Side-chain substitutions in an antibody against ribosomal protein uS8c

A protein surface that mixes hydrophobic side chains, charged groups and exposed loop backbone poses a chemical problem: a binder must cover the greasy parts without stranding polar groups away from water. Here that surface belongs to small ribosomal subunit protein uS8c from Spirogyra maxima, and the binder is an antibody Fv.

Target sequence: MSNDIISNMITSIRNAILSKTKTVDILATTTTRSIAKILLQEGFIDGLRERQENGRRLLLLTLHYERKNKSKITTSLRRISKPGLRVYSNHQEIPKVLGGIGIVILSTSKGIMVDREARHKKIGGEIICYVS

Starting Fv: VH: EVQLVQSGAEVKKPGASVKVSCKASGYTFTIFVMHWVRQAPGQGLEWIGGIGVLNGRTVYRRKFQGRVTMTADTSTSTVYMELSSLRSEDTAVYYCARSLFMEGFDVWGQGTLVTVSS VL: DVQVTQSPSSLSASVGDRVTITCRSSQSLRLFKIIDALSWYLHKPGKAPQLLIYEASNRASGVPDRFSGSGSGTDFTLTISSLQPEDFATYYCMQEYEAPQTFGQGTKVEIK

Predicted structure:
């Protein structure tokens, strides 16, 4: 179920980028909240709020647009580990893609974290997605 | 139409600097990484470095570390590469090229000849 | 750094020939255990390089189906099933597994 939720989150963000919507609502779970905080901390989204609507908790992500061109897409994500093909890495083998230009988001025994943090803490895990 | 248009040819003396521009159009500038690749006469292709346009992060091939600076101006959709302390072996055609993830360098600029001679 | 080495360095062929170029990596290019991070390019003098194949086997947009890529891990192959006059050029493989990105030394395909 967590990978289903992660796939839904990635799809919703991609769809919002493609439709040029400034905000996107994501079902709030421990997993989606952790991913959204990483996206904010790494500068891939401009804002993050949690709100309640119709008895459901939602994360409201504010997407980044270049002011010069309203149609600009600001972030892209690629899902790596899937229910039919899980991908794991130890902390020494986490790819450092293009010297850190992109980030890798992992699910570890200590929570969801960015590749830089996972290397620092010497923790491996499941490679969720690549963001750039 | 997706295009990368580079600045014109440059002739420089050893020890000088050169700054080559690469202006992007026809696509969302910030979702692609911009790379610089050169080809010296009679030689193959050599990757110089890349810049994440959204976050400004750079990575350079070690031999260029300290001599190369890449910058991006999102307001003009332009990437710059500055190479300092030029030597005769820096004579080459310099290309910019974009990439998305590991999907190769799918669009290239037309190339900029930089000649370093006494 | 990851090195990639092409073979042959050059070849002579006629229009209609089947051409095979190999690229060997100093280490596996399998990224995230699901992506072979190798691409192939065509380069003619005075022109920008042109992407042919990415992720080992995916043909780039607008590239004719006579071009195909295969292989995984450390050994990769570019095949041109029936060489055309416009295919006489230098071909490069490039690894995207890790920075610095590195190109093979090139394979020059010349008219016989």
């Amino acid at each position: 179920m967590s990978n289903d939720i992660i796939s839904n989150m990635i799809t919703s963000i991609r769809n919002a980028i493609l439709s040029k919507t400034k905000t996107v609502d994501i079902l709030a779970t421990t997993t989606t909240r952790s991913i959204a905080k990483i996206l904010l901390q790494e500068g891939f989204i401009d804002g993050l709020r949690e709100r309640q609507e119709n008895g459901r908790r939602l994360l409201l992500l504010t997407l980044h647009y270049e002011r010069k061109n309203k149609s600009k897409i600001t972030t892209s994500l690629r899902r790596i580990s899937k229910p039919g093909l899980r991908v794991y890495s130890n902390h020494q083998e986490i790819p450092k893609v293009l010297g850190g230009i992109g980030i890798v988001i992992l699910s570890t025994s200590k929570g969801i974290m960015v590749d830089r943090e996972a290397r620092h803490k010497k923790i491996g895990g499941e490679i969720i997605c690549y963001v750039s | 139409e997706v295009q990368l248009v580079q600045s014109g040819a440059e002739v420089k003396k050893p020890g000088a600097s050169v700054k080559v521009s690469c202006k992007a159009s026809g696509y969302t500038f910030t979702i692609f990484v911009m790379h610089w690749v050169r080809q010296a006469p009679g030689q193959g292709l050599e990757w110089i470095g890349g810049i994440g346009v959204l976050n400004g992060r750079t990575v350079y091939r070690r031999k260029f570390q300290g001599r190369v600076t890449m910058t991006a101006d999102t307001s003009t959709s332009t990437v710059y590469m500055e190479l300092s302390s030029l030597r005769s072996e820096d004579t080459a055609v310099y290309y910019c090229a974009r990439s998305l993830f590991m999907e190769g360098f799918d669009v290239w600029g037309q190339g900029t000849l930089v000649t370093v001679s006494s | 750094d990851v090195q990639v080495t092409q073979s042959p360095s050059s070849l002579s062929a006629s229009v209609g020939d089947r051409v095979t170029i190999t690229c060997r990596s100093s280490q596996s290019l399998r990224l995230f255990k699901i992506i072979d991070a190798l691409s192939w390019y065509l380069h003619k003098p005075g022109k920008a390089p042109q992407l042919l194949i990415y992720e080992a086997s995916n043909r780039a947009s607008g590239v004719p189906d006579r071009f195909s890529g295969s292989g995984s891990g450390t050994d990769f192959t570019l095949t041109i099933s029936s060489l055309q006059p416009e295919d006489f050029a230098t071909y490069y493989c490039m690894q995207e597994y890790e920075a610095p990105q590195t190109f093979g030394q090139g394979t020059k395909v010349e008219i016989k």

All structures and effects on binding are computed predictions, not measurements. Antibody residues carry H: or L: for the heavy or light chain and are numbered sequentially along each; target residues have no prefix. Each design is built from and compared with the reference, the best sequence so far.

The first design changes H:arginine 57 to glutamate in CDR-H2. The starting Fv has no reliable placement on the target, so the arginine's partners are unknown. The variant looks like a worse binder than the reference in the prediction. It cannot be placed either, leaving the cost of reversing this charge unexplained.

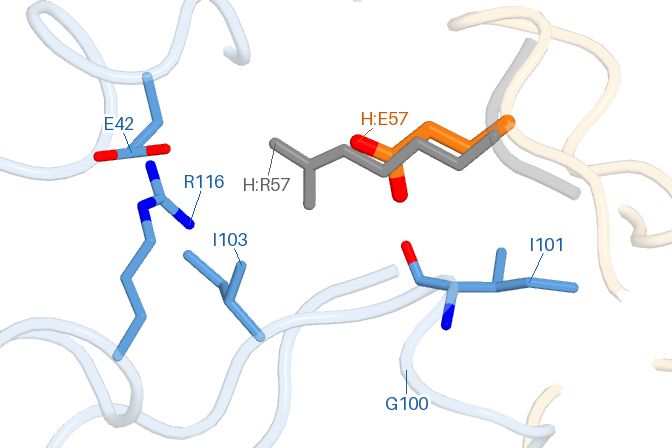
H:arginine 57 (gray) to glutamate (orange), with target residues including Glu42, Ile101 and Arg116 in blue. Throughout, dashed lines are the polar contacts of just the one model drawn; some don't hold up in repeat predictions, and the text doesn't count them.

Changing H:phenylalanine 101 to tyrosine adds a hydroxyl to a CDR-H3 ring whose contacts are likewise unknown. As a variant of the reference, this is predicted to be about equally effective. Its position remains uncertain, and the phenylalanine stays.

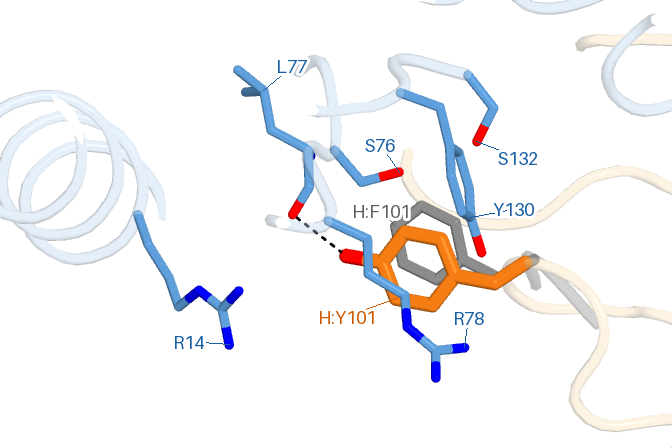
H:phenylalanine 101 to tyrosine, with target Ser76, Arg78 and Tyr130.

Next comes H:valine 59 to histidine in CDR-H2, again with no known contacts to go on. Once histidine is in the sequence, affinity is expected to be higher. The Fv now takes a defined position, with H:His59 against Gly99. Glycine leaves its backbone accessible, which may suit a flat, polar ring. This design becomes the reference.

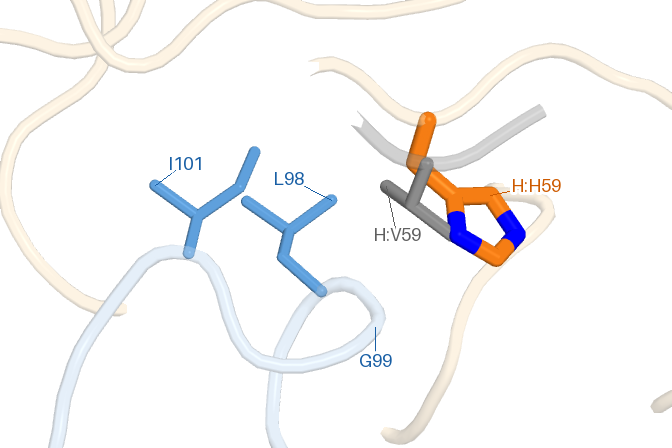
H:valine 59 to histidine, with target Leu98, Gly99 and Ile101.

In CDR-L1, L:lysine 33 to arginine replaces a residue that forms a salt bridge with Glu93 and a hydrogen bond to the Tyr88 backbone. The modelled variant looks like a worse binder than the reference. It has no dependable placement. Since the charge is preserved, the broader tip of arginine may fit poorly where lysine's compact amine sits.

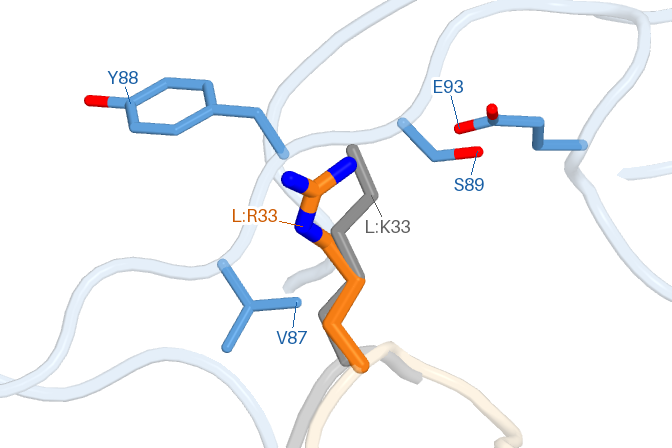
L:lysine 33 to arginine, with target Tyr88 and Glu93.

One design pairs H:histidine 59 to phenylalanine with H:phenylalanine 101 to tyrosine. The histidine rests on Gly99, while H:Phe101 lies against Ser76, Leu77, Arg78 and Tyr130. This variant is predicted to be a far weaker binder, and its position is unresolved. Tyrosine made little difference earlier, so suspicion falls on losing histidine's polar ring, although that earlier comparison used a different background.

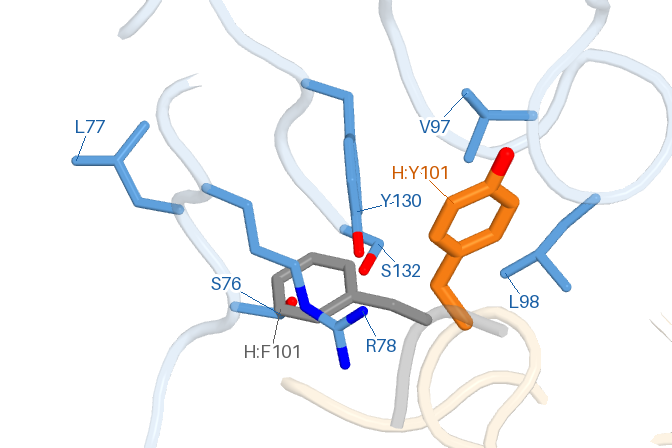
H:phenylalanine 101 to tyrosine, with target Ser76, Leu77, Arg78 and Tyr130.

With H:arginine 57 to phenylalanine, a ring replaces a side chain that now hydrogen bonds to the Gly100 backbone and leans on Ile101. Once this substitution is in, computed affinity is much lower. No clear complex emerges. Both glutamate and phenylalanine fare badly here, suggesting a need for a long, positive hydrogen bond donor.

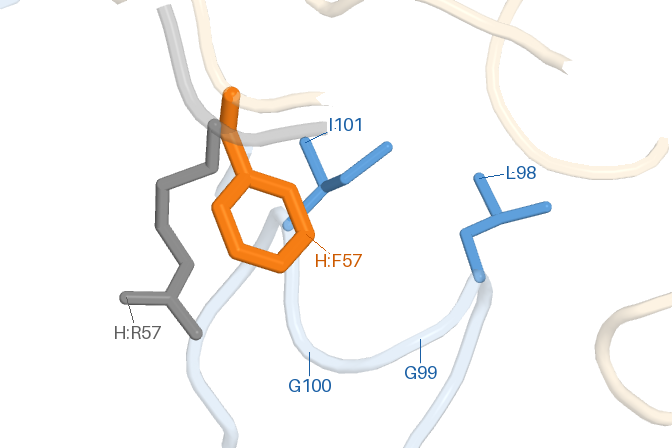
H:arginine 57 to phenylalanine, with target Gly100 and Ile101.

In CDR-H1, H:isoleucine 31 to proline alters a residue lying against Thr75 and Ser76. The variant looks like neither a better nor a worse binder in the prediction. The Fv shifts: proline meets Thr74 and H:His59 gains a hydrogen bond to the Gly99 backbone, but H:Leu54 leaves Ile73 and Thr75, and H:Arg57 leaves Ile101. Gains and losses plausibly cancel, and the reference stands.

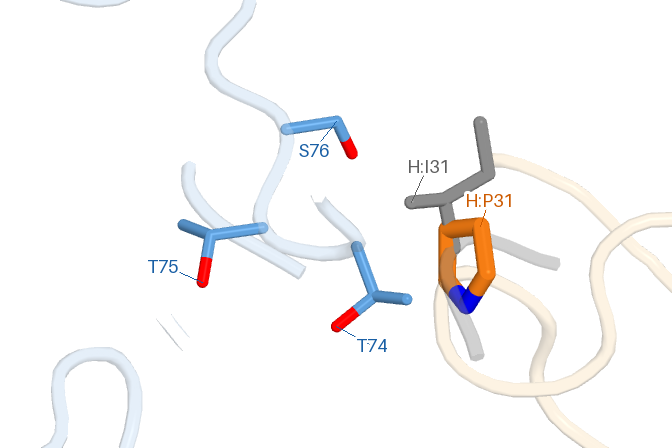
H:isoleucine 31 to proline, with target Thr74, Thr75 and Ser76.

Another design combines H:threonine 30 to asparagine with H:leucine 100 to tyrosine. The threonine contacts Ile73 and hydrogen bonds to both the backbone and side chain of Thr74; the leucine only grazes Ser76. Relative to the reference, this is a weaker predicted binder. It cannot be placed reliably. Disturbed hydrogen bonds or the bulkier tyrosine could be responsible.

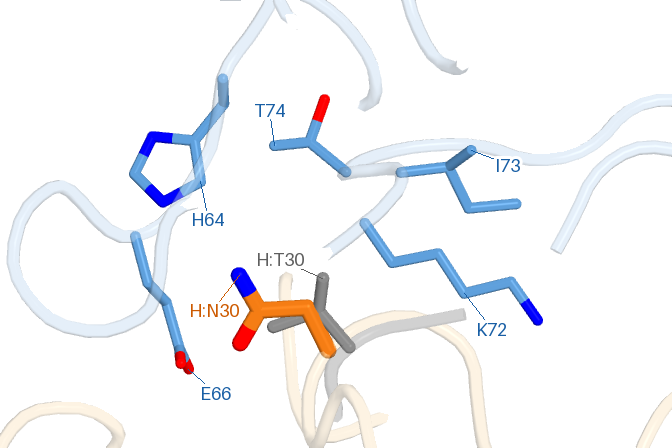
H:threonine 30 to asparagine, with target Glu66, Ile73 and Thr74.

Now H:asparagine 55 to aspartate accompanies L:phenylalanine 32 to isoleucine. The asparagine brushes Ile101, whereas the phenylalanine nestles among Ile80, Pro95, Val97, Val104, Ile127 and Tyr130. With both in the sequence, affinity is expected to be far lower. The binding geometry is undefined. Isoleucine probably cannot fill the ring's hydrophobic niche, though the added negative charge may also matter.

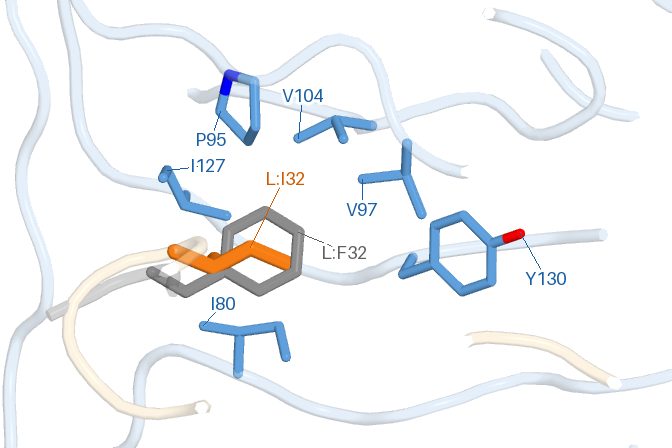
L:phenylalanine 32 to isoleucine, with target Ile80, Pro95, Val97, Val104, Ile127 and Tyr130.

The substitutions H:leucine 54 to phenylalanine and L:isoleucine 34 to threonine both replace aliphatic residues. The leucine touches Phe44, Ile73 and Thr75, and the isoleucine touches Ile80, Leu85 and Val87. The modelled variant looks like a much worse binder, with no trustworthy placement. Crowding by the ring, a hydroxyl among hydrophobic neighbours, or both could explain it.

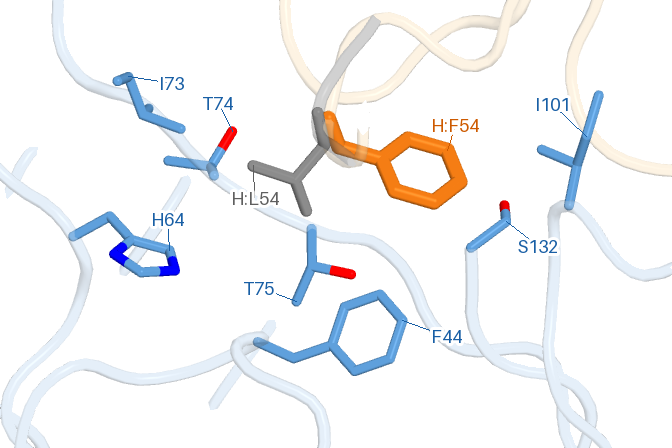
H:leucine 54 to phenylalanine, laid onto the reference's pose, with target Phe44, Ile73 and Thr75.

Changing H:isoleucine 31 to alanine trims the side chain beside Thr75 and Ser76 to a methyl group. As a variant of the reference, this is predicted to be a stronger binder. Alanine lightly touches Thr74, Ser76 and Ser132. H:Thr28 reaches Ile73 as H:Leu54 leaves it, H:His59 hydrogen bonds to the Gly99 backbone, and H:Phe101 trades Ser76 and Leu77 for Val97. A small residue may let the loops settle without proline's backbone constraint. This design, carrying H:Ala31 and H:His59, becomes the reference.

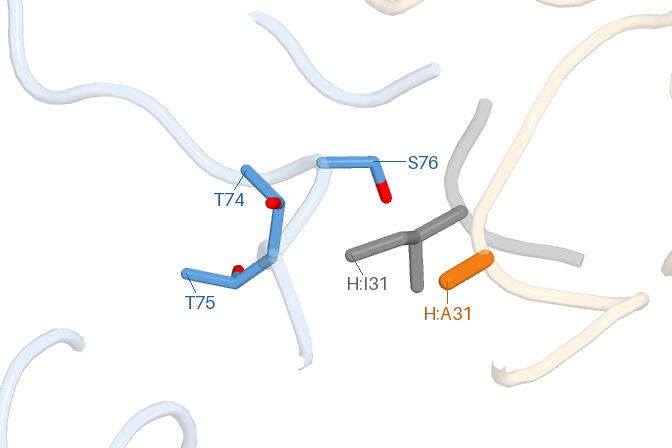
H:isoleucine 31 to alanine, with target Thr74, Thr75 and Ser76.

In CDR-H3, H:serine 99 to glutamine lengthens a residue with no consistent target contact. Once glutamine is present, predicted affinity is lower. It just reaches Leu98, while H:Phe101 loses Val97 and Leu98 and H:Thr28 loses Ile73. The marginal new contact seems a poor exchange.

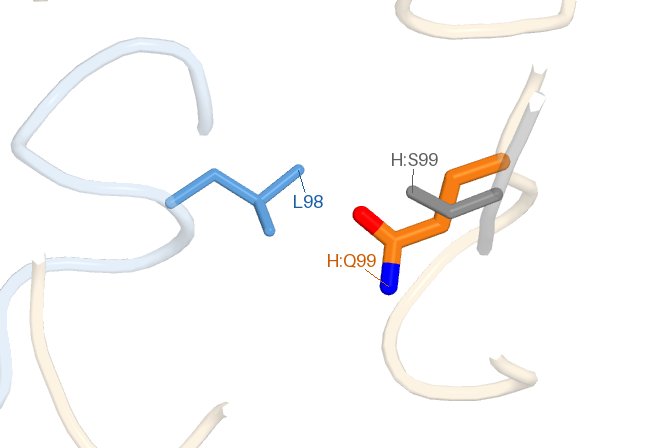
H:serine 99 to glutamine, with target Leu98.

Changing L:isoleucine 34 to valine shortens a side chain that, in this reference, rests on Leu85. In the prediction, the variant looks neither better nor worse. Valine skims Leu85 and Val87, and H:Arg57 gains contact with Glu42. A slightly smaller hydrophobic residue appears tolerable, but is not carried forward.

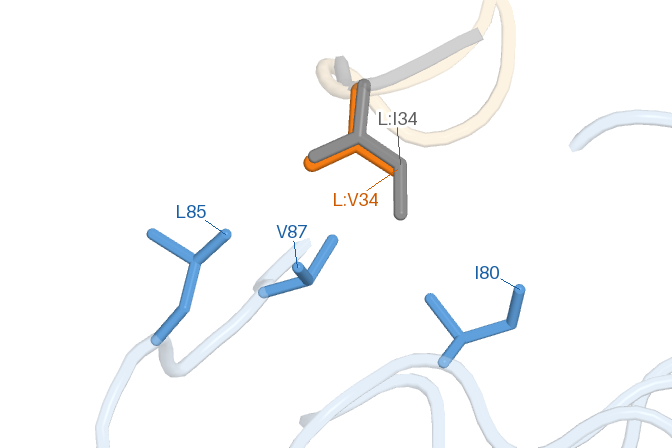
L:isoleucine 34 to valine, with target Ile80, Leu85 and Val87.

The next design joins H:serine 99 to glutamine with L:isoleucine 34 to valine. The serine has no regular target partner, and the isoleucine meets Leu85. This variant is a weaker predicted binder than the reference. Glutamine grazes Leu98 and valine grazes Leu85. H:Met102 gains Leu98, but H:Phe101 moves to Thr75 and Ser76, giving up Val97, Leu98 and its backbone hydrogen bond to Tyr130. The single substitutions point to glutamine as the likely cause.

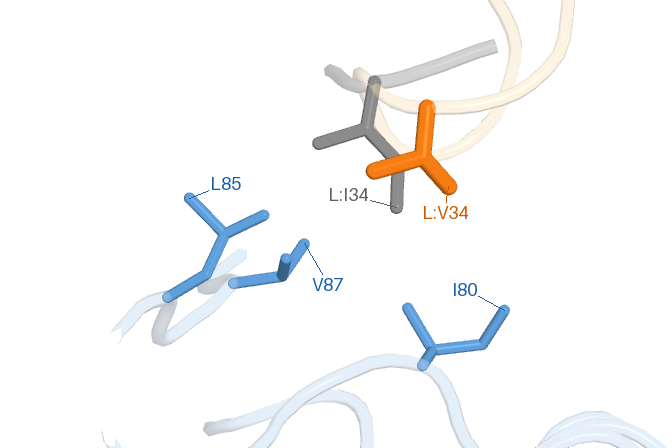
L:isoleucine 34 to valine in the paired design, with target Ile80, Leu85 and Val87.

In the light chain, L:lysine 33 to leucine comes with L:tyrosine 97 to threonine. The lysine hydrogen bonds to the Tyr88 backbone; the tyrosine makes no lasting target contact. With these in place, affinity is expected to be far lower. The complex is unresolved. Leucine's side chain cannot donate that hydrogen bond, although losing the tyrosine might also unsettle CDR-L3.

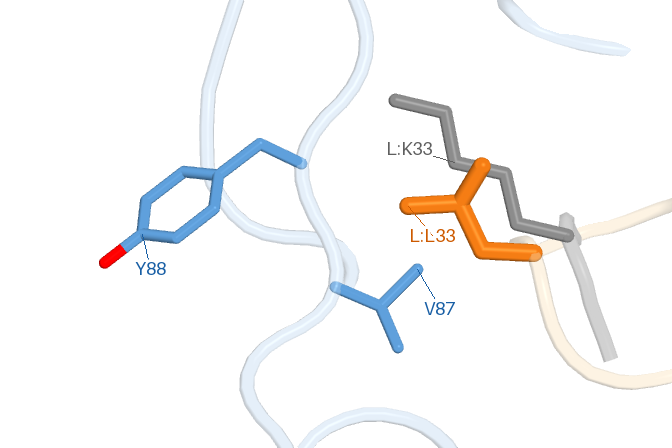
L:lysine 33 to leucine, with target Val87 and Tyr88.

Another pairing is H:serine 99 to glutamine with L:glutamine 101 to leucine. The serine lacks a steady target partner, and L:Gln101, in CDR-L3, only brushes Leu98. The modelled variant looks like a far better binder and becomes the reference. Both new side chains press against Leu98. H:Thr30 gains packing and a backbone hydrogen bond with Glu66, and H:Ala31 meets Thr75, while H:Thr28 loses Ile73 and H:Phe101 loses Val97 and Leu98. Since H:Gln99 alone is unfavourable, L:Leu101 makes the difference, plausibly by giving Leu98 a hydrophobic partner. Whether the leucine needs the glutamine is untested.

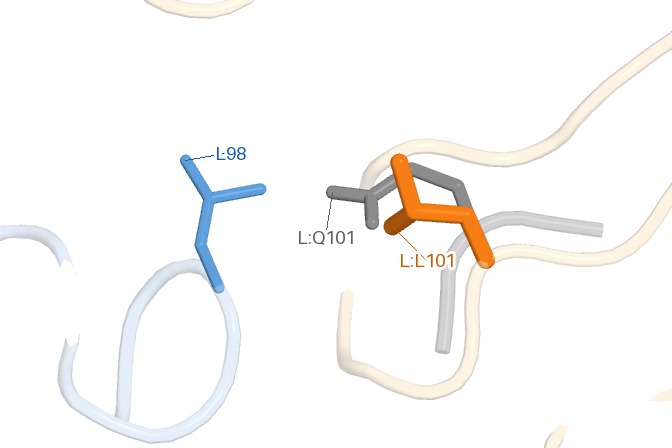
L:glutamine 101 to leucine, with target Leu98.

This design is the best overall. It carries H:Ala31, H:His59, H:Gln99 and L:Leu101, has a confidently modelled interface, and is predicted to bind far better than the starting Fv.

Final Fv: VH: EVQLVQSGAEVKKPGASVKVSCKASGYTFTAFVMHWVRQAPGQGLEWIGGIGVLNGRTHYRRKFQGRVTMTADTSTSTVYMELSSLRSEDTAVYYCARQLFMEGFDVWGQGTLVTVSS VL: DVQVTQSPSSLSASVGDRVTITCRSSQSLRLFKIIDALSWYLHKPGKAPQLLIYEASNRASGVPDRFSGSGSGTDFTLTISSLQPEDFATYYCMQEYEAPLTFGQGTKVEIK

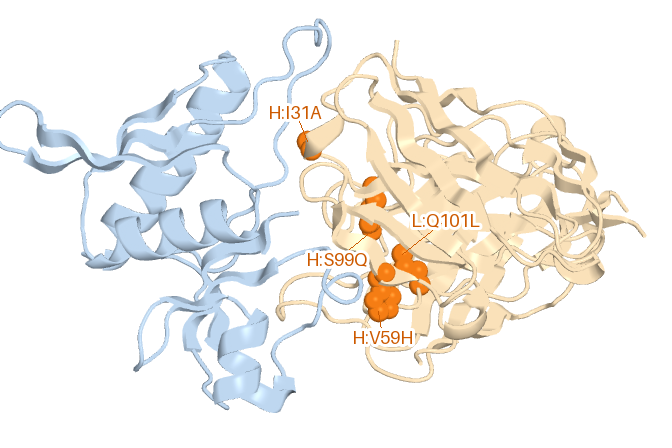
The whole final complex, with the target pale blue, the binder pale orange and side chains that differ from the start as orange spheres.

The predictions favour hydrophobic cover in two places. Target Leu98 is surrounded by H:Val33, H:Gln99, H:Met102, L:Ala99 and L:Leu101, while the patch around Ile80 takes the aromatic rings of L:Phe32 and H:Phe101. Around these, they favour hydrogen bond donors facing exposed backbone, with H:His59 at Gly99 and L:Lys33 at Tyr88. Complementary charges pair H:Arg57 with Glu42 and H:Glu103 with Arg78. In CDR-H1, a small H:Ala31 is preferred beside the hydrogen bonding H:Thr28 and H:Thr30.

They disfavour an acidic or aromatic replacement for H:Arg57, arginine in place of L:Lys33, and H:Gln99 without L:Leu101. Paired substitutions also counsel caution, with less certain blame, about removing the ring of L:Phe32, enlarging H:Leu54, making L:Ile34 polar, or stripping the polar groups from H:His59 and L:Lys33.